Mutating a minibinder against an ArnR1-like protein

The target is an ArnR1-like winged helix-turn-helix domain-containing protein from Coprobacillus cateniformis.

Target sequence: MKRRIEYSPNIILFQMIALLPENNFNLTLVAKLLQKERTNLYRLLTFLSTKDYDFYHIVDGKKLLTEEGIKLYTYAKVISHAYVQIQCIEKKSVPVTGTNR

Starting binder: MSEEEVKKMAREMAKEIKRGEKEIVEAEPPEGLSEEEKEKVRAKNLDIAKFLFEKIMDFFDYLATYPGRLGKVAKEFIKVYLQ

A model of the two together, with the target as the first chain:
């Protein structure tokens, strides 16, 4: 049986990119929001860095989006919205019983 | 949700995502940069768009293996996305 789509590494990546700037780049908090291990998200963030994409930089002690980071963040918001729509399809395929996962 | 509604949603998602990628590729470099620096920015924008395209394809290729409406939405998305 295939795993649920919320465990896909690619969707988790976009969810993380969409949430980090809005949560002051607090990886522990974002991991809690996504119900994922912090180390899993850390690996995804590190992977992004190996692609020469500077997601954020430190300016006056604060983490702020770079120009690349703004592009990634904006795009990740579009993907996250599409993911919500996909979840709606999944729910309509299975009757709602109040035990939603 | 009807099959027509599922296909319409898939087409709208594909168009929105394609538009986002196009906007990234076509973003104007800052005016204060030299022409060499501007070309580097354009090259990086293209690289970012390629990275995003690959991740979207990986996700929807995976989703397309699902039975039922999830698979149908993914297949319709891919059809429109690659046009």
């Amino acid at each position: 049986m295939k795993r649920r789509i919320e465990y896909s590494p690619n969707i988790i990546l976009f969810q993380m990119i969409a949430l980090l700037p809005e949560n002051n780049f607090n990886l522990t908090l974002v991991a809690k929001l996504l119900q994922k291990e912090r180390t899993n998200l850390y690996r995804l963030l590190t992977f992004l860095s190996t692609k020469d994409y500077d997601f954020y930089h430190i300016v006056d002690g604060k983490k702020l989006l770079t120009e690349e980071g703004i592009k990634l963040y904006t795009y990740a918001k579009v993907i996250s919205h599409a993911y919500v729509q996909i979840q709606c399809i999944e729910k309509k395929s299975v009757p709602v019983t109040g035990t939603n996962r | 949700m009807s099959e027509e509604e599922v296909k319409k949603m898939a087409r709208e998602m594909a168009k929105e995502i394609k538009r986002g990628e196009k906007e990234i590729v076509e973003a104007e470099p800052p005016e204060g940069l030299s022409e060499e620096e501007k070309e580097k920015v354009r090259a990086k924008n293209l690289d970012i768009a390629k990275f995003l395209f690959e991740k979207i394809m990986d996700f929807f290729d995976y989703l397309a293996t699902y039975p039922g409406r999830l698979g149908k939405v993914a297949k319709e998305f891919i059809k429109v996305y690659l046009q």

All structures and effects on binding described here are computed, and none has been tested by experiment.

What happens with M13F, given that M13 in the binder's first helix lies against target A82, Q85 and I86? The mutation is predicted to be strongly deleterious, and the mutant cannot be placed reliably on the target. A rigid ring probably does not fit where flexible methionine does. The starting design remains the incumbent, the best so far and the base for the next mutant.

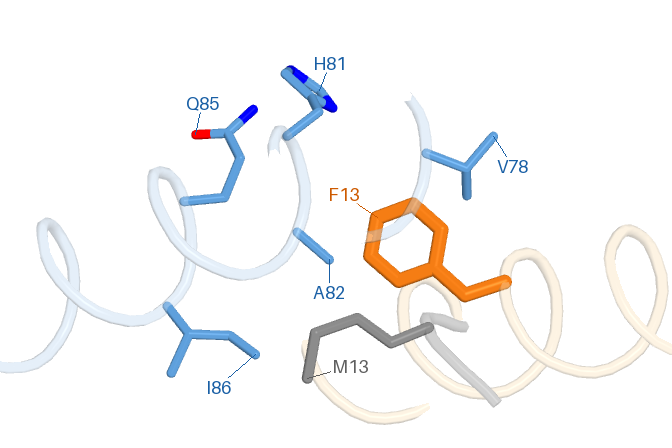
M13F near target A82, Q85 and I86, with the old side chain gray, the new one orange and target residues blue. Only one of the repeated predictions is pictured each time, with dashes for its possible hydrogen bonds; only those that persist from model to model count as bonds in the text.

Can K55E reverse a charge in the binder's second helix, where lysine meets target N10, F14 and F47? The mutant is a poorer predicted binder. Glutamate hydrogen-bonds to N10 and still reaches F14, but loses F47. Lysine's longer hydrocarbon stem may suit this aromatic patch better.

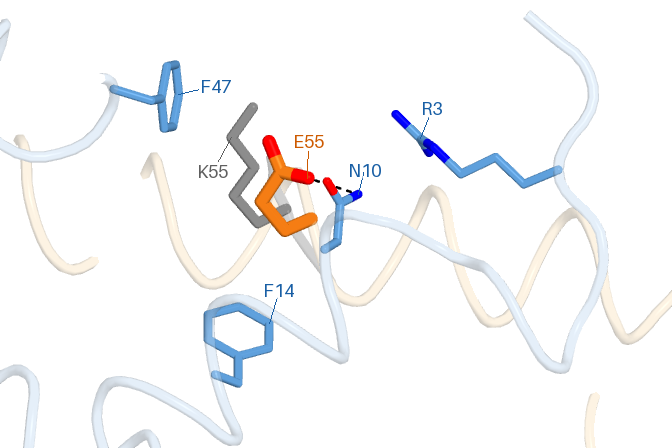
K55E with target N10, F14 and F47.

Is there room for I48W in the same helix, where isoleucine rests on target Y53 and E68? The predicted effect is negative, and the model finds no dependable binding arrangement. Tryptophan may simply be too bulky.

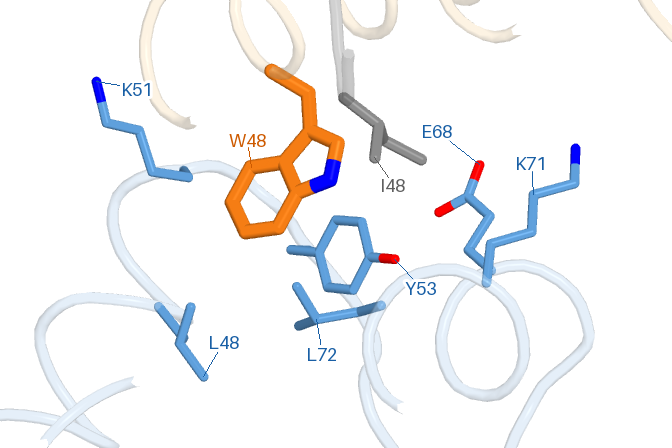
I48W among target Y53, E68 and L72.

How about L52F, a turn further along, where leucine touches target F14, L72 and Y75? This mutant outperforms in silico and becomes the incumbent. Phenylalanine keeps those partners and also reaches A76 and I79, plausibly filling the hydrophobic surface more fully, although binder E21 loses its hydrogen bond to target Y75.

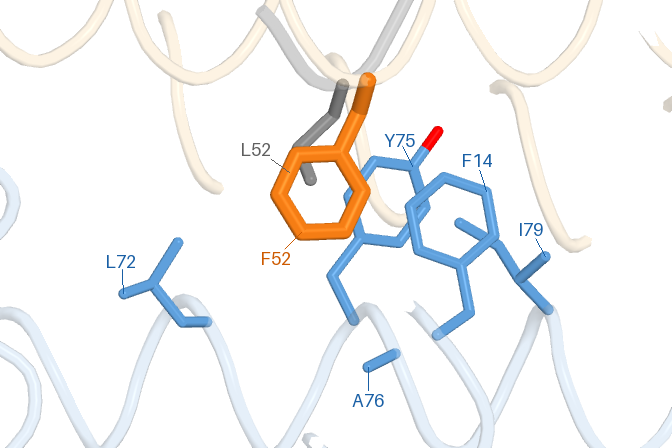
L52F with target F14, L72, Y75, A76 and I79.

What if F60A, L63F and V73T arrive together? In the binder's second helix, F60 touches target I86 and L63 touches I5 and I86, while V73 in the third helix meets I89. The combination is predicted to be highly deleterious, leaving no trustworthy complex. Losing a ring, adding bulk and introducing a hydroxyl could each disturb this nonpolar patch, but their effects cannot be separated.

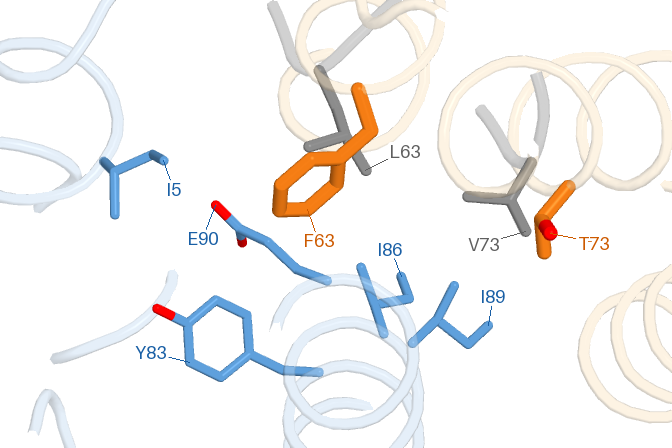
L63F and V73T near target I5, I86 and I89.

Does V73F alone improve on valine's contact with target I89? It underperforms in silico. The ring reaches I86 as well as I89, but binder F52 loses target A76 and binder I17 loses a backbone hydrogen bond with target Y75. The local gain may come at a cost to the fit elsewhere.

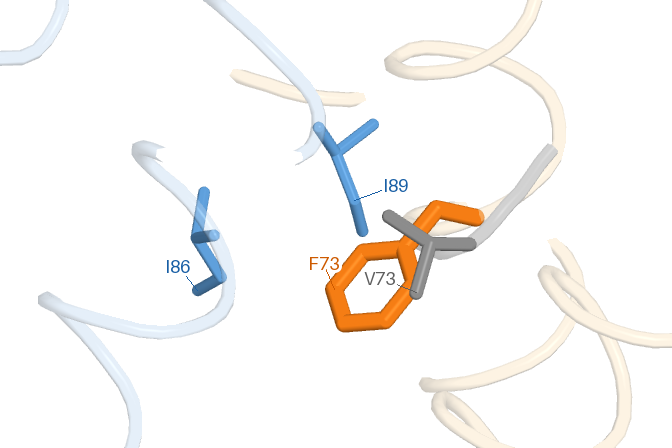
V73F beside target I86 and I89.

What do I48R, F52L and T65S do as a group? In the binder's second helix, I48 touches target Y53, F52 fills the patch around target F14 and Y75, and T65 has no lasting partner. The mutant is a much poorer predicted binder, with an uncertain placement. Burying arginine or giving up the ring could contribute, though no single mutation can be blamed.

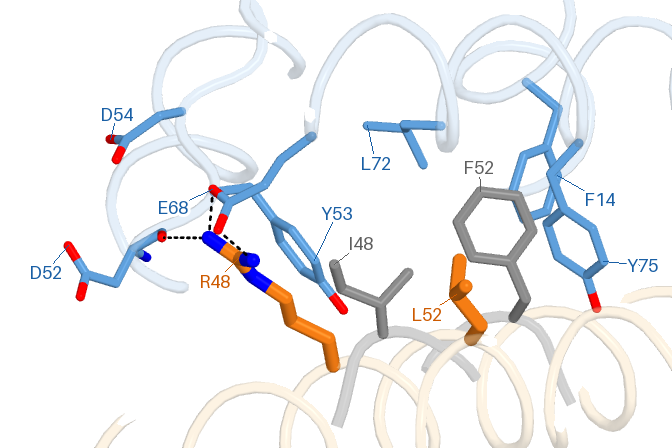
F52L and I48R near target F14, Y53, E68 and Y75.

Does it matter if I56L merely moves a branch on the second-helix side chain that touches target I79? The predicted effect is negative. Leucine still meets I79, while binder I17 gains target V78 and binder F59 loses target I86. These shifts offer no clear explanation.

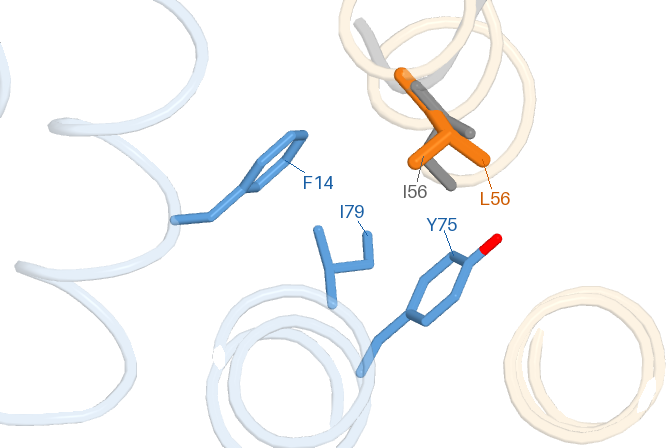
I56L with target F14, Y75 and I79.

Would E16F, in the binder's first helix, give target V78 a more suitable neighbor than glutamate? The mutant underperforms badly in silico. The ring touches V78 but finds no further partner, and binder F52 and L70 lose target A76 and I89, respectively. Matching a nonpolar residue with another seems insufficient here.

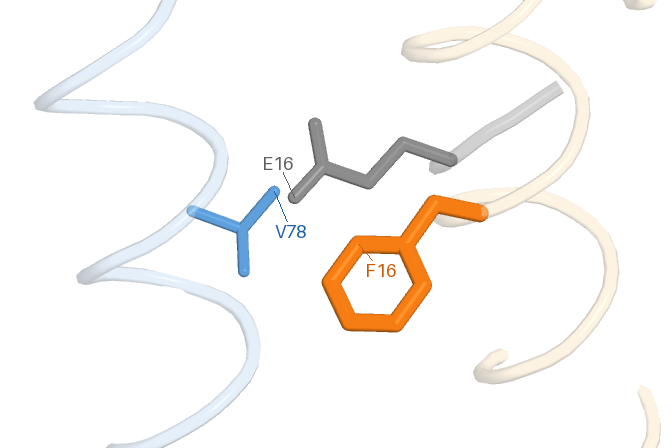
E16F beside target V78.

Can E21N shorten and neutralize the first-helix side chain lying against target Y75? The change is predicted to be deleterious. Asparagine keeps that contact, binder I48 gains a backbone hydrogen bond with target Y53, and binder F52 loses target A76. The cause is not evident from the contacts.

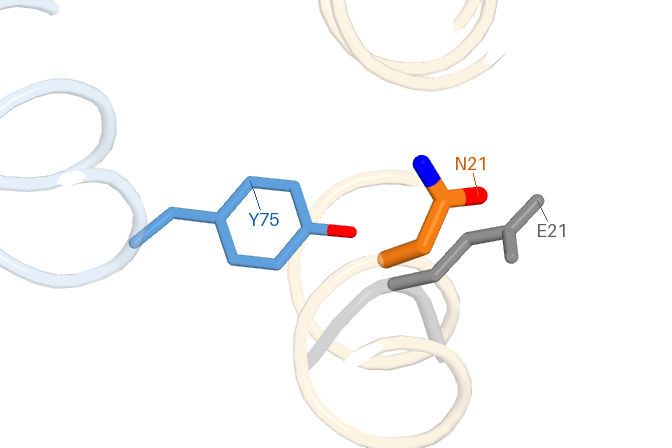
E21N beside target Y75.

What does a hydroxyl do in F51Y, where the binder's second-helix ring contacts target L13, F47, K51 and Y53? It yields a poorer predicted binder. Tyrosine keeps L13 and F47 but loses K51 and Y53, even as binder D47 forms a salt bridge with target K51. The polar tip may keep the ring from settling in.

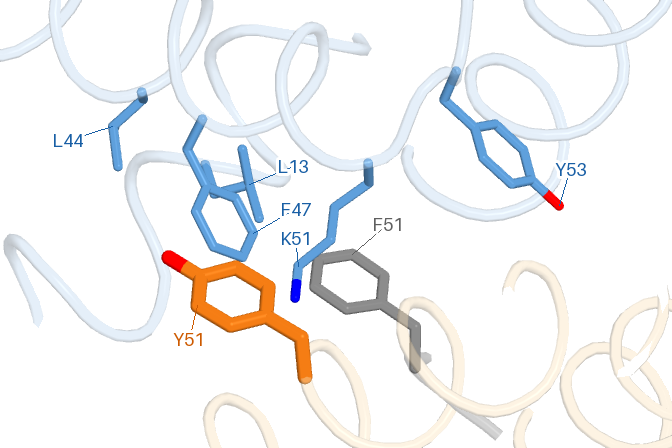
F51Y among target L13, F47, K51 and Y53.

How does E16W fare in place of the glutamate touching target V78? It underperforms in silico. Tryptophan leaves V78 for Q85. Taken with E16F, this suggests that a large aromatic gains little here to offset the loss of a soluble, helix-friendly glutamate.

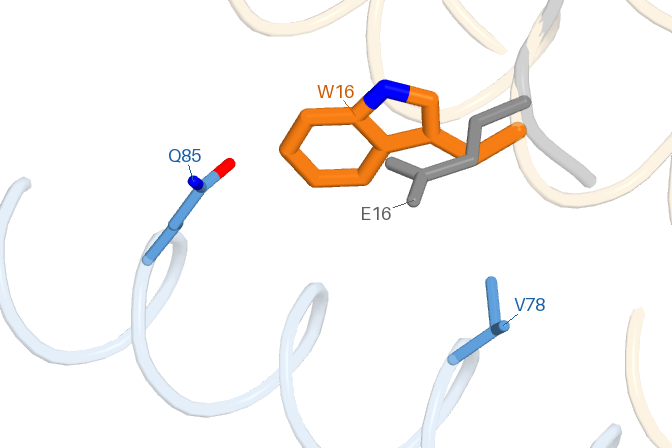
E16W with target V78 and Q85.

Could F59H put a polar ring in the binder's second helix, where phenylalanine meets target I5, I11, Y83 and I86? The predicted effect is negative. Histidine hydrogen-bonds to S8 and retains I11 and Y83, but gives up I5 and I86. The new bond probably cannot repay the lost hydrophobic burial.

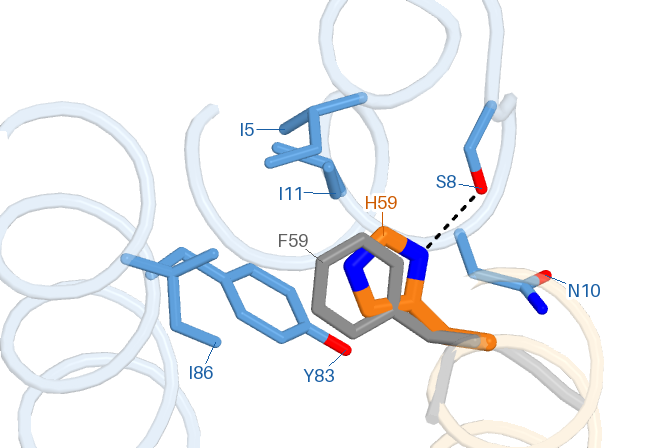
F59H with target I5, S8, I11, Y83 and I86.

What follows from combining N45W, F51I and Y62E along the second helix? Binder N45 hydrogen-bonds to target K71, F51 sits by target F47, and Y62 lies against target K2 and R3, hydrogen-bonding to the R3 backbone. The set is predicted to be severely deleterious, and no convincing complex emerges. Widely spaced anchors change at once, so the responsibility cannot be assigned.

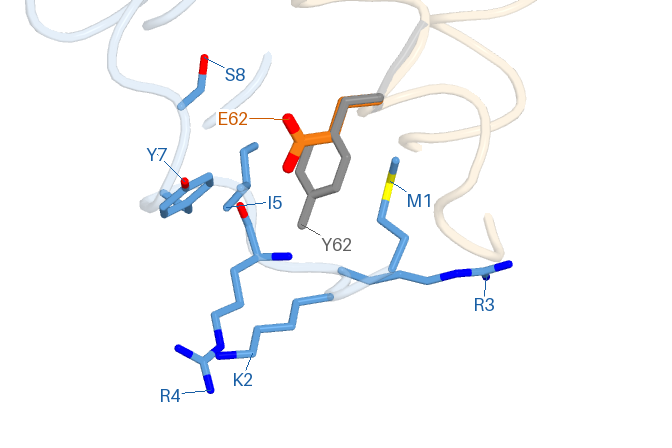
Y62E near target K2, R3 and I5, with the mutant laid onto the earlier design's pose.

And F52L, I56L and P67S together? Binder F52 spans target F14, L72, Y75, A76 and I79, binder I56 touches I79, and P67, in the loop before the third helix, has no stable partner. The mutant is a far better predicted binder and becomes the incumbent. L52 keeps only L72 and Y75, L56 retains I79, and S67 makes no lasting contact. Elsewhere, binder I24, F51 and K55 gain target K71, L48 and L13, respectively. The binder may seat differently as a whole, but no mutation can take sole credit.

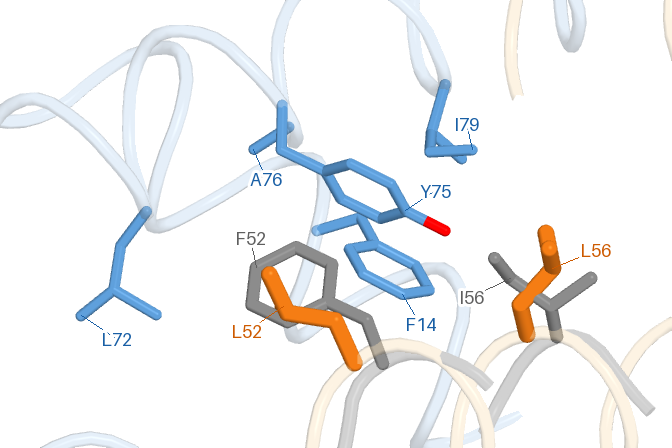
F52L and I56L with target F14, L72, Y75, A76 and I79.

What does V73F do on this new background, where valine still touches target I89? Now it is predicted to be beneficial, and the mutant becomes the incumbent. The ring again bridges I86 and I89, and binder M13 gains target Q85. Since the ring's partners match those seen earlier, its value probably depends on how the rest of the binder sits.

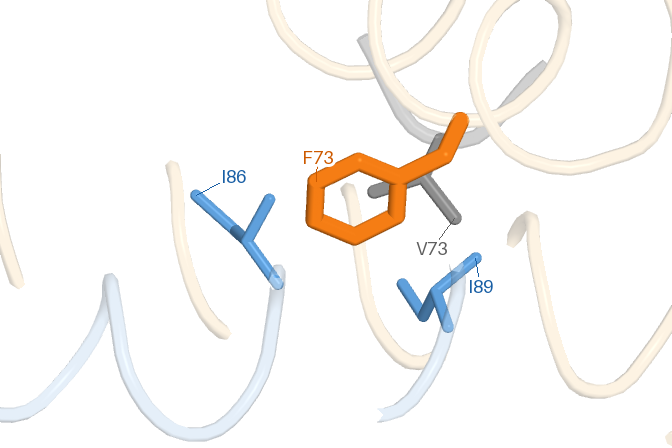
V73F next to target I86 and I89.

Does L56I change anything, when leucine only grazes target F14, Y75 and I79? The predicted effect is strongly negative. Isoleucine contacts F14 and I79, and binder E21 regains its hydrogen bond to target Y75, while binder K55 and Y62 lose target L13 and I5, respectively. The contacts hardly explain so large a drop. Leucine is preferred here although isoleucine was preferred earlier, so the surrounding sequence appears to matter.

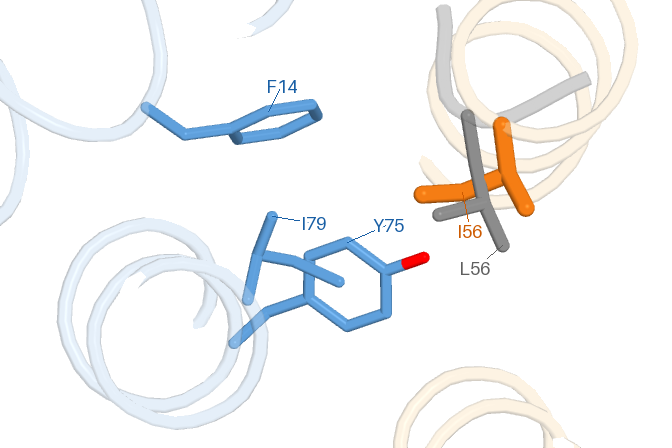
L56I with target F14, Y75 and I79.

What about D58L, at a second-helix aspartate that just brushes target N10? It is predicted to be neutral, and the incumbent stays. Leucine contacts N10 as binder K55 loses it, perhaps an even trade.

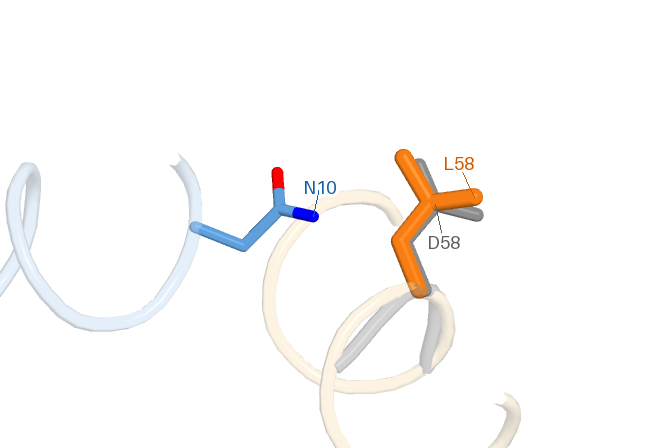
D58L beside target N10.

The best design overall carries I56L, P67S and V73F, with position 52 back at its original leucine. It is a far better predicted binder than the start, and its interface is modeled with confidence.

Final binder: MSEEEVKKMAREMAKEIKRGEKEIVEAEPPEGLSEEEKEKVRAKNLDIAKFLFEKLMDFFDYLATYSGRLGKFAKEFIKVYLQ

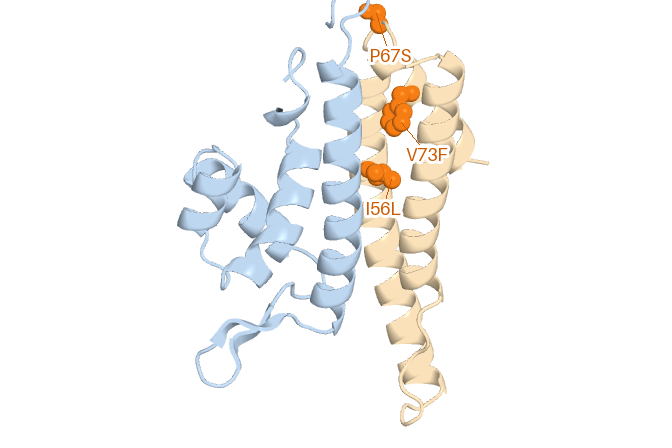
The final complex, with the target pale blue, the binder pale orange and side chains that differ from the start as orange spheres.

The predictions favor a largely hydrophobic interface carried by the binder's second helix. They prefer compact I48 against target Y53 and E68, phenylalanine at 51 by target L13 and F47, long-stemmed K55 across target F14 and F47, and phenylalanine at 59 by target I11 and Y83. From the first helix, flexible M13 suits target A82, Q85 and I86. Binder F60, L63, L70 and F73 cover the target stretch from I86 to E90. Polar anchors flank these surfaces in the model: binder K44 forms a salt bridge with target E68, and binder Y62 and Y66 hydrogen-bond to the backbone of target R3.

The predictions disfavor large aromatics at binder positions 13, 16 and 48, polar rings at 51 and 59, glutamate at 55 and asparagine at 21. Positions 52, 56 and 73 need nonpolar side chains chosen in context, and the most favored combination is L52, L56 and F73, accompanied by S67 in the loop.